Target, a bacterial DUF433 domain-containing protein: MPRYAVAVSRITFDPNQLGGRPCIRGMRIRVKDVLELLAAGESEDSILEDYPYLEREDIRACLAFAAAESDHPILRTAS

Starting antibody Fv, numbered sequentially along each chain: VH: QVQLVQSGAEVKKPGSSVKVSCKASGGNFSNSYYHWVRQAPGQGLEWMGGIFPYSGKTDYNQRFKGRVTITADESTSTAYMELSSLRSEDTAVYYCAREDYDGESGELNIYWGQGTLVTVSS VL: DIVMTQTPLSLSVTPGQPASISCRSSQSLVRPRGRQKLHWYLQKPGQSPQLLIYFGSYRASGVPDRFSGSGSGTDFTLKISRVEAEDVGVYYCMQSRNMPHTFGQGTKLEIK

The two are predicted to dock like this:
């Protein structure tokens, strides 16, 4: 399977959990939460030390999800 | 409503083995980290190791390496700790504990089993 | 292994009075970017341990606000502003900075 397809399968959407926001494997840990740690400069290893219920492929799934979501047209209404 | 229910008390002879079970209900069994902690009579708490069932990754306190085996069975939502080559000083209450984290609130939640007394005597 | 040292090992407190328990670690428990990997547990008589304070200062769910945690690095303190009868038990600090995770030897709190 393509790397993105396998990684994104770990991302879950449950309308009864955090309003359907993207989460990791049904946990109350959002994709946003992991991406913000990375953006703040945390390494993958540092995140995994703090969160023993995550694995590297979960972090990679968050990145793949974000990459896919950022690849869409920007609508321009006027200028 | 996470609950951890452990197997019943056991009396063992020196040199034998014991396997304590910890059945989880509520939440997703495989997505949590399960710790094993023991407490000898009148003594403090001692961390033995743990397991992340999703990957099967285990961590052991080197004090027990070679004698402790921690496993998990996803189909029954049960974690296990086996201690071999039992000695009288292994008489203790053995606890399992489940660690969950809520990313939105930042809360750490630890849920404990009721404990399992293992008595090692001749 | 990180050694955790608690003082005092025993406390006898009149109801309504404050109590303070110290925990010292042999190595720093703080990560460069944040969390103090220090937690406090209470074990009431005949019960399993229960989490009181995590990451040095955050109260676990359902824990009364008379409990507070403070400190950083290697020196941590648990305070109870007004001790109540239900607070009787043994208090443990625990570090999760390194494996093996280690506990302090415990502080027994009794009511006078």
């Amino acid at each position: 399977m393509p790397r993105y397809a396998v990684a994104v399968s770990r991302i879950t959407f449950d309308p009864n959990q955090l309003g359907g926001r993207p989460c990791i494997r049904g946990m109350r840990i959002r994709v946003k939460d992991v991406l913000e740690l990375l953006a703040a400069g945390e390494s993958e290893d540092s995140i995994l030390e703090d969160y023993p219920y995550l694995e590297r492929e979960d972090i990679r799934a968050c990145l793949a999800f974000a990459a896919a979501e950022s690849d869409h047209p920007i609508l321009r209404t006027a200028s | 409503q996470v609950q951890l229910v452990q197997s019943g008390a056991e009396v063992k002879k020196p040199g034998s083995s014991v396997k304590v079970s910890c059945k989880a209900s509520g939440g997703n069994f495989s997505n949590s980290y399960y710790h094993w902690v023991r407490q000898a009579p009148g003594q403090g708490l001692e961390w033995m190791g743990g397991i992340f069932p999703y990957s099967g990754k285990t961590d052991y306190n080197q004090r027990f390496k070679g004698r402790v085996t921690i496993t998990a069975d996803e189909s029954t939502s049960t974690a296990y700790m086996e201690l071999s080559s039992l000695r009288s000083e292994d008489t203790a209450v053995y606890y399992c504990a489940r660690e969950d984290y809520d990313g939105e609130s930042g809360e750490l939640n630890i849920y404990w089993g009721q404990g399992t007394l293992v008595t090692v005597s001749s | 292994d990180i050694v955790m040292t608690q003082t005092p090992l025993s406390l006898s407190v009149t109801p309504g009075q404050p109590a303070s328990i110290s925990c010292r670690s042999s190595q720093s428990l703080v990560r460069p970017r944040g969390r103090q990997k220090l937690h406090w547990y209470l074990q009431k008589p005949g019960q399993s341990p229960q989490l009181l304070i995590y990451f040095g200062s955050y109260r676990a769910s359902g824990v009364p606000d008379r409990f507070s945690g403070s400190g950083s690095g290697t020196d941590f303190t648990l305070k109870i502003s007004r001790v109540e009868a239900e607070d009787v038990g043994v208090y443990y600090c625990m570090q999760s900075r390194n494996m093996p995770h280690t506990f302090g030897q415990g502080t027994k709190l009794e009511i006078k």

All structures and effects on binding here are a prediction model's plausible guesses, not measurements.

## Candidate 1

What does VH Phe52→Trp do to the starting design, our first parent? The replacement is predicted to be harmful. Phe52, in CDR-H2, rests against target Tyr53, whereas the Trp version cannot be placed reliably on the target. The larger ring may not have room. The parent stays the same until a candidate outperforms it.

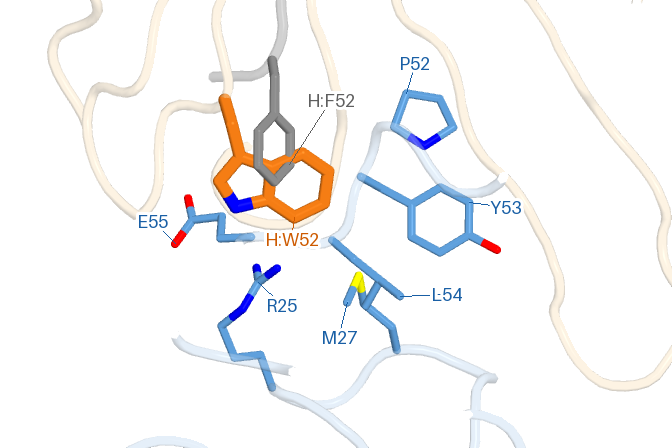
VH Phe52→Trp, with the old side chain gray, the new one orange and target residues, including Met27, Pro52 and Tyr53, blue. Only one of the repeated predictions is pictured each time, with dashes for its possible hydrogen bonds; the text counts only contacts that most of the models share.

## Candidate 2

How do VH Gly103→Gln and VL Arg31→Gly fare together? They underperform the parent in silico. In CDR-H3, Gly103 forms a backbone-to-backbone hydrogen bond with target Arg28. In CDR-L1, Arg31 makes salt bridges to target Glu42, Glu49 and Asp50 and hydrogen bonds to Ser46. The candidate's binding mode is uncertain. Removing a positive charge from this acidic patch is a plausible cost, though either replacement could be responsible.

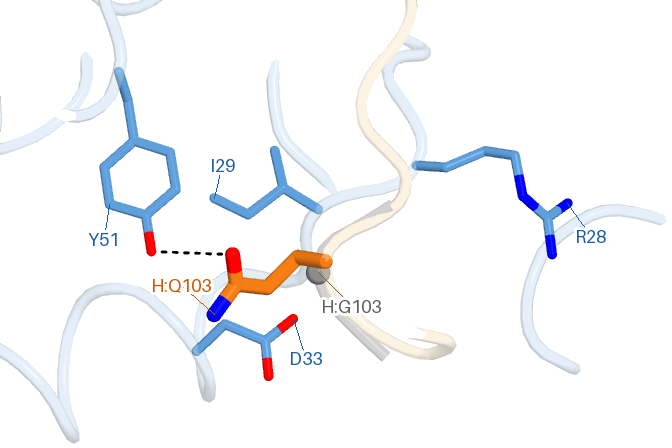
VH Gly103→Gln with target Arg28, Ile29, Asp33 and Tyr51.

## Candidate 3

What about VL Arg31→His with VL Arg33→Lys? This pair is predicted to be harmful. The parent's Arg31 engages the target's acidic patch while Arg33 lies against target Glu42, and no dependable structure shows what their successors do. Histidine is shorter and mostly neutral, so weaker charge pairing may contribute.

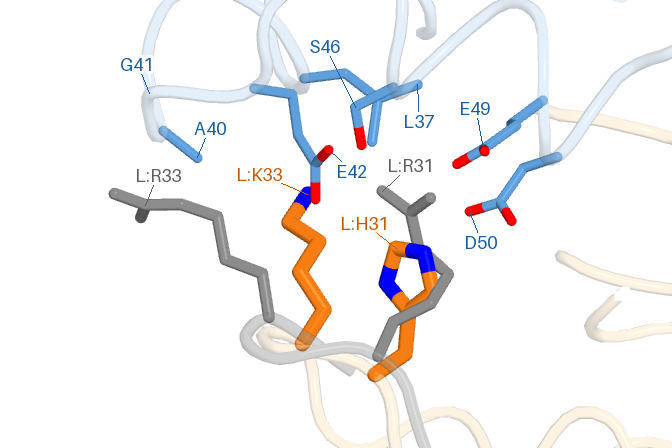
VL Arg31→His and Arg33→Lys, overlaid on the parent's pose, near target Glu42, Ser46, Glu49 and Asp50.

## Candidate 4

What follows from VH Ser32→Gly plus VH Tyr54→Val? The candidate underperforms in silico. Ser32, in CDR-H1, only grazes target Tyr53, while Tyr54, in CDR-H2, lies against target Arg10, Arg25 and Glu55. The new contacts are unresolved. Glycine might loosen its loop, or nonpolar valine might sit poorly among these charged residues.

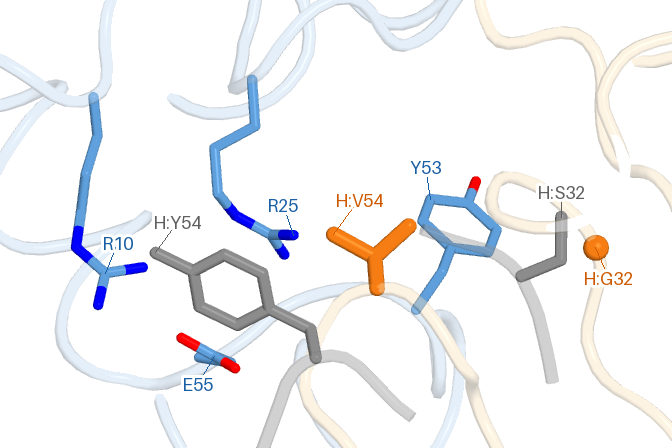
VH Tyr54→Val and Ser32→Gly with target Arg10, Arg25, Tyr53 and Glu55.

## Candidate 5

How does VH Asn31→Ser do on its own? It is predicted to be harmful. Asn31, in CDR-H1, hydrogen-bonds to both the backbone and side chain of target Arg25 and touches Met27. Serine is also polar but may be too short to do the same, an inference only, since the model settles on no clear complex.

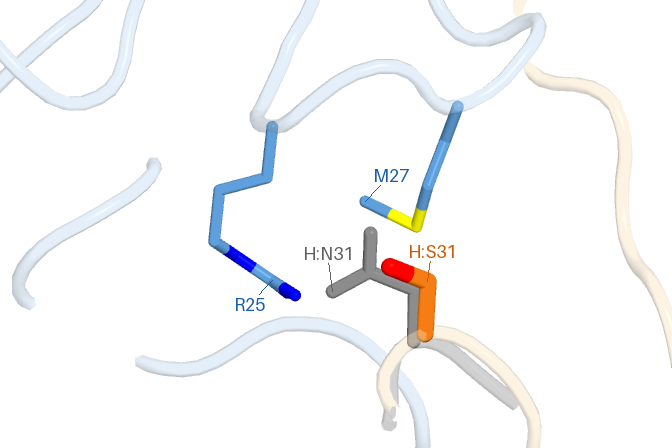
VH Asn31→Ser, overlaid on the parent's pose, beside target Arg25 and Met27.

## Candidate 6

Where do VH Asn31→Phe and VH Tyr101→Lys leave the design? In silico, it underperforms the parent. Phenylalanine lacks the amide that Asn31 offers target Arg25. Lysine puts a flexible, charged chain in CDR-H3 where the Tyr101 ring nestles against target Ile29, Tyr51 and Tyr53. Either loss could matter, and there is no trustworthy new structure to consult.

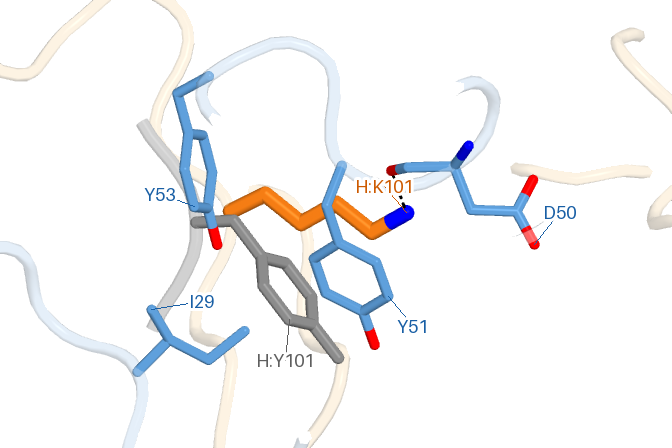
VH Tyr101→Lys with target Ile29, Asp50, Tyr51 and Tyr53.

## Candidate 7

What is the effect of VH Ser55→Trp? The prediction is that it is harmful. Ser55, in CDR-H2, just brushes target Glu55, and with tryptophan the antibody's placement becomes uncertain. A bulky, largely nonpolar ring may be a poor match for this charged part of the surface.

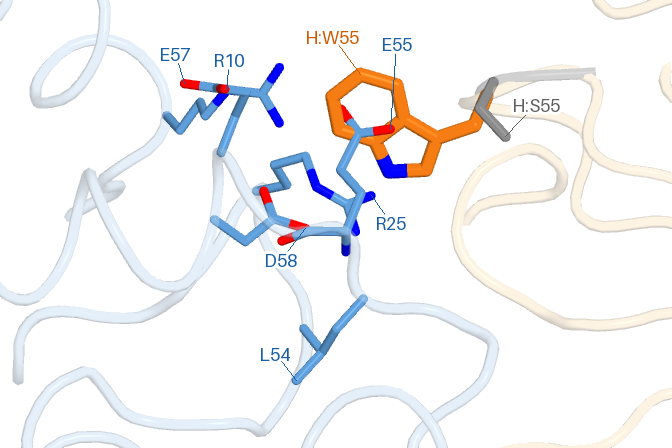
VH Ser55→Trp, overlaid on the parent's pose, near target Arg10, Arg25 and Glu55.

## Candidate 8

How does VH Asn31→Asp combine with VL Lys37→Asn? The combination underperforms in silico. Aspartate could in principle pair with target Arg25, the hydrogen-bond partner of Asn31, but no reliable model shows this. Meanwhile, neutral asparagine cannot keep the salt bridge from Lys37, in CDR-L1, to target Asp50. The two effects cannot be separated.

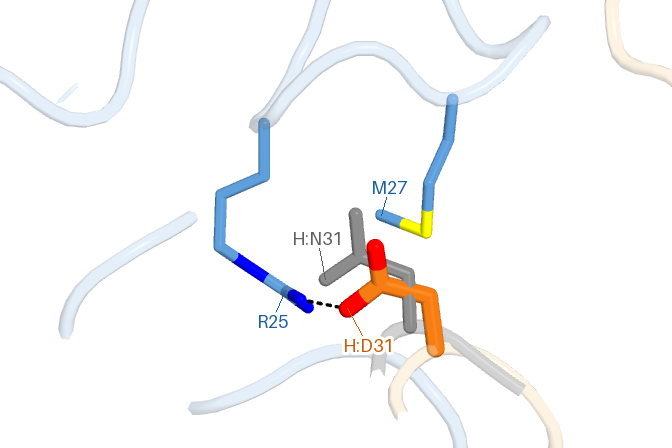
VH Asn31→Asp beside target Arg25 and Met27.

## Candidate 9

What comes of VH Tyr54→Asn with VL Met99→Arg? Together they are predicted to be helpful, and both pass into the new parent. Asn54 trades the ring's packing against target Arg10, Arg25 and Glu55 for a hydrogen bond to Arg25. In CDR-L3, where Met99 has no consistent contact, Arg99 hydrogen-bonds to the backbone of target Glu49, bringing a positive charge toward the acidic patch.

Packing also appears between VH Tyr33 and target Tyr53, VH Phe52 and target Met27, and VH Ser55 and target Glu55. In exchange, VH Asn31 loses its hydrogen bonds to target Arg25, and VH Glu104 its salt bridge to target Arg28. Neither replacement can take sole credit.

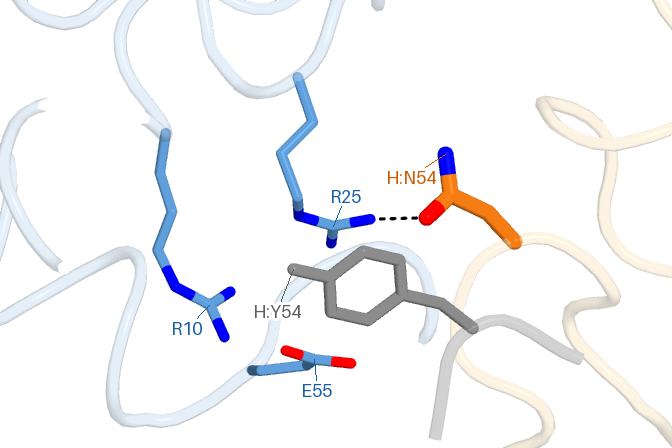
VH Tyr54→Asn with target Arg10, Arg25 and Glu55.

## Candidate 10

How does the new parent respond to VH Gly103→Arg? The replacement is predicted to be very harmful. Gly103 pairs its backbone with that of target Arg28, and no convincing complex emerges with arginine. Such a close approach may leave no room for a side chain, which would also fit the glutamine in candidate 2.

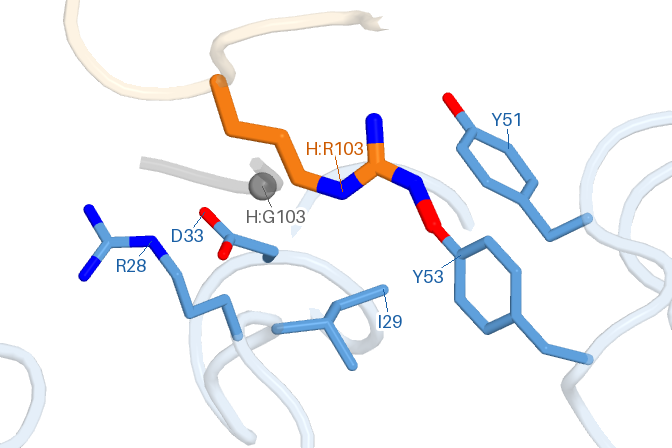
VH Gly103→Arg with target Arg28, Ile29, Asp33, Tyr51 and Tyr53.

## Candidate 11

What does VH Glu104→Ala do next door? It outperforms the parent in silico and is carried forward. In the parent, Glu104 lies against target Leu18 and Arg30 and forms a salt bridge with Arg21. Alanine gives up the bridge but keeps the packing. An exposed salt bridge may not repay the cost of ordering and partly dehydrating a glutamate, so a methyl group seems to be enough.

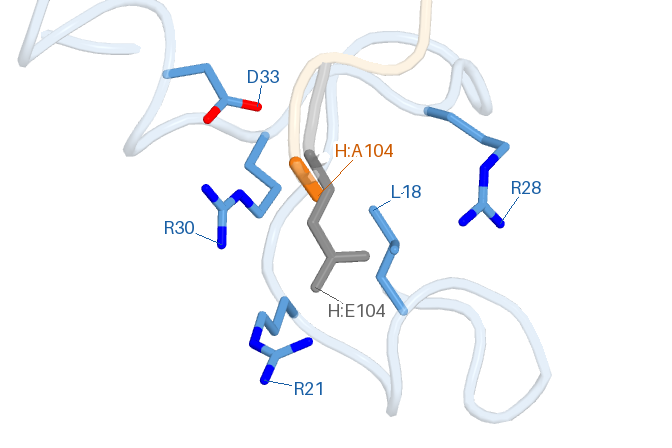
VH Glu104→Ala with target Leu18, Arg21, Arg28 and Arg30.

## Candidate 12

What happens with VH Tyr33→Trp and VL Arg31→Lys? The candidate underperforms by a wide margin in silico. Tyr33, in CDR-H1, sits against target Pro52 and Tyr53, while Arg31 bridges target Glu42 and Asp50 and hydrogen-bonds to the Ser46 backbone. The new arrangement is undetermined. Tryptophan may crowd its site, or lysine, despite its charge, may fail to span several partners as arginine's broad tip can.

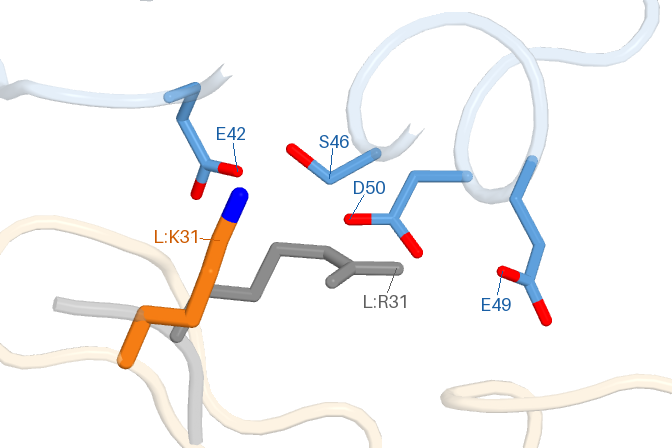
VL Arg31→Lys, overlaid on the parent's pose, near target Glu42, Ser46, Glu49 and Asp50.

## Candidate 13

How do VH Ala104→Ile and VL Asn98→Gln compare with the parent? They are predicted to be strongly harmful. Ala104 fits against target Leu18 and Arg30, and Asn98, in CDR-L3, hardly reaches target Glu49. The model cannot position this candidate with confidence. Since unbranched glutamate and alanine both fit at VH 104, isoleucine's branching near the backbone may be a problem, but Gln98 could also contribute.

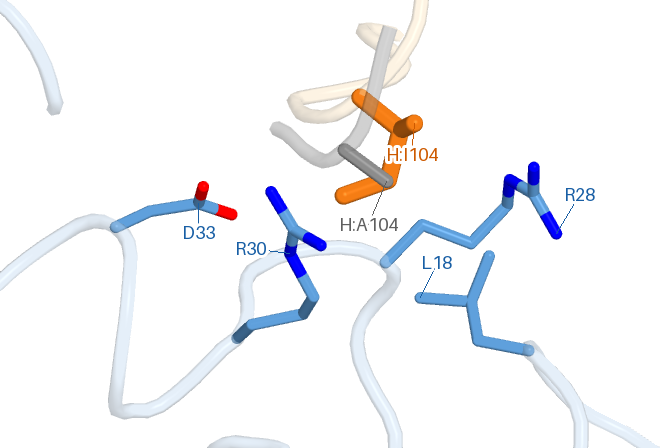
VH Ala104→Ile with target Leu18, Arg28, Arg30 and Asp33.

## Candidate 14

What results from VH Asp59→Met plus VL Arg99→His? This pair underperforms in silico. Met59, in CDR-H2, only skims target Pro52, as aspartate does. His99 loses the hydrogen bond to the target Glu49 backbone and finds no steady partner, perhaps for lack of reach.

Elsewhere, VH Tyr33 leaves target Pro52, and VL Arg31 loses its packing against target Glu42 and its bond to the Ser46 backbone. New contacts link VH Asn54 to target Arg25, VL Arg31 to target Glu49 and VL Arg35 to target Tyr51, but apparently do not compensate. His99 is a plausible cause, though it is not tested alone.

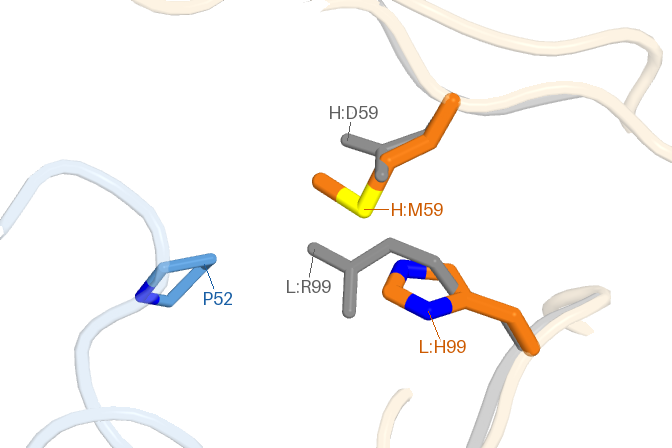
VL Arg99→His and VH Asp59→Met, with the parent overlaid on the new pose and target Pro52 shown.

## Candidate 15

How does VH Ser55→Arg fare? It is predicted to be harmful. Serine rests against target Glu55. Arginine keeps that contact and adds a salt bridge to it, but also presses against positively charged target Arg25, and VH Glu99 loses a hydrogen bond to target Tyr53. Repulsion may offset the new bridge, and the earlier tryptophan result suggests that bulk itself is unwelcome here.

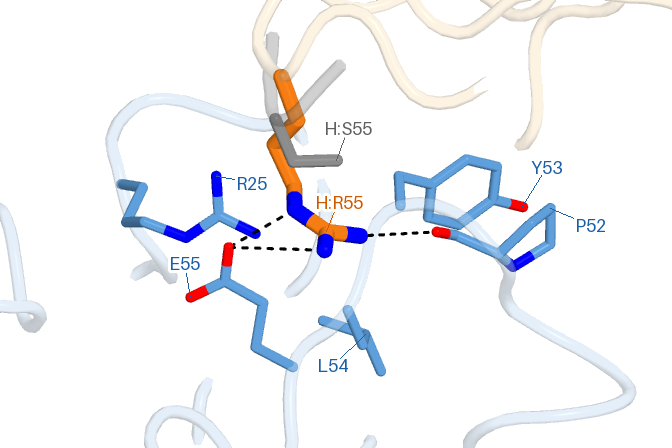
VH Ser55→Arg with target Arg25, Tyr53 and Glu55.

## Candidate 16

What about VH Phe52→Tyr alongside VL Arg33→Met? In silico, the candidate falls far short of the parent. There, Phe52 touches target Met27 and Tyr53, and Arg33 lies against target Ala40. No credible complex shows the new contacts. The added hydroxyl might crowd VH 52, as tryptophan may, or CDR-L1 might miss its positive charge near the acidic patch.

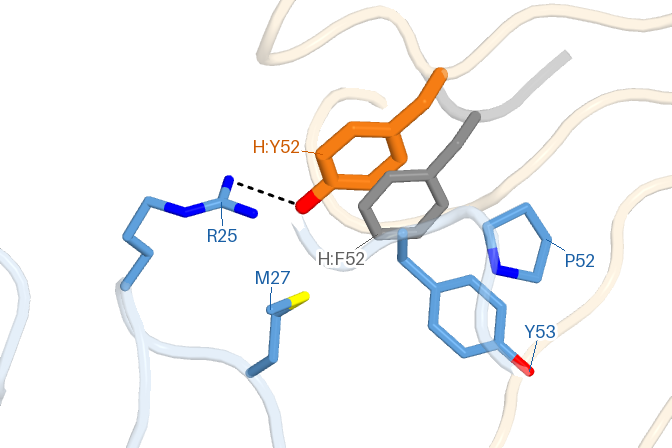
VH Phe52→Tyr with target Arg25, Met27, Pro52 and Tyr53.

## Candidate 17

What do VH Phe52→Val and VL Tyr58→Asn do together? They greatly outperform the parent in silico, and both are kept. Phenylalanine contacts target Met27 and Tyr53, whereas valine settles against Pro52 and Tyr53. VL 58, in CDR-L2, has no consistent target contact before or after.

Around them, VH Asn31 takes over from VH Asn54 in hydrogen-bonding to target Arg25, and VL Pro32 meets target Glu42. VL Arg31 gains a salt bridge to target Glu49 while losing the one to Glu42 and its bond to the Ser46 backbone. A smaller residue at VH 52 may let the surfaces seat better, consistent with the Trp and Tyr results, but an indirect effect of Asn58 cannot be excluded.

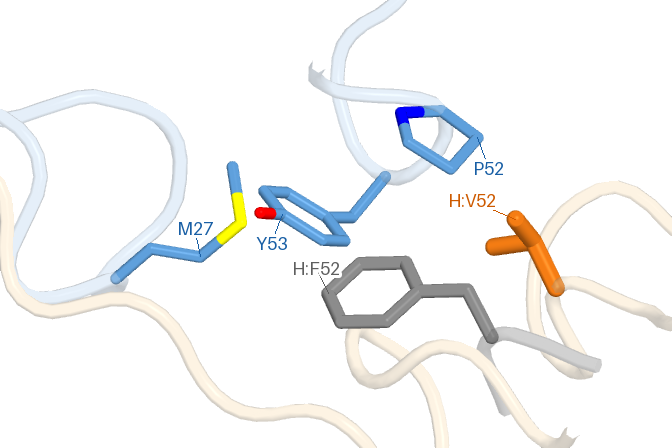
VH Phe52→Val with target Met27, Pro52 and Tyr53.

## The best design

Candidate 17 ranks highest and far outperforms the start in silico, with moderate confidence in its predicted interface. It carries VH Phe52→Val, Tyr54→Asn and Glu104→Ala, and VL Tyr58→Asn and Met99→Arg.

Its sequence: VH: QVQLVQSGAEVKKPGSSVKVSCKASGGNFSNSYYHWVRQAPGQGLEWMGGIVPNSGKTDYNQRFKGRVTITADESTSTAYMELSSLRSEDTAVYYCAREDYDGASGELNIYWGQGTLVTVSS VL: DIVMTQTPLSLSVTPGQPASISCRSSQSLVRPRGRQKLHWYLQKPGQSPQLLIYFGSNRASGVPDRFSGSGSGTDFTLKISRVEAEDVGVYYCMQSRNRPHTFGQGTKLEIK

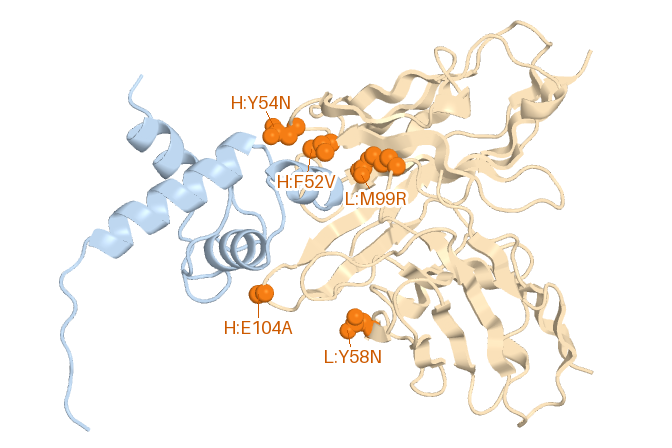
The final complex, with the target pale blue, the antibody pale orange and side chains that differ from the start as orange spheres.

## What this target wants

On VL, the predictions favor positive side chains facing the target's acidic patch: Arg31 for target Glu49 and Asp50, Lys37 for Asp50, and Arg99 for the Glu49 backbone. VL Pro32, Arg33 and Arg35 extend that contact surface.

On VH, they favor Tyr33, Tyr101 and a compact nonpolar residue at 52 around the target's Tyr51–Pro52–Tyr53 loop, with VH Glu99 hydrogen-bonding to target Tyr53. VH Asp102 and Gly103 hold target Arg28 by charge and backbone pairing, small VH Ala104 fits against target Leu18 and Arg30, and VH Asn31 offers an amide to target Arg25.

The predictions most clearly disfavor a larger ring at VH 52, bulk at VH 55, a long side chain at VH 103 and serine at VH 31. Every candidate replacing VL Arg31 also underperforms, though always with a second replacement present. Close fit appears to matter more than an extra salt bridge, especially one that brings like charges together.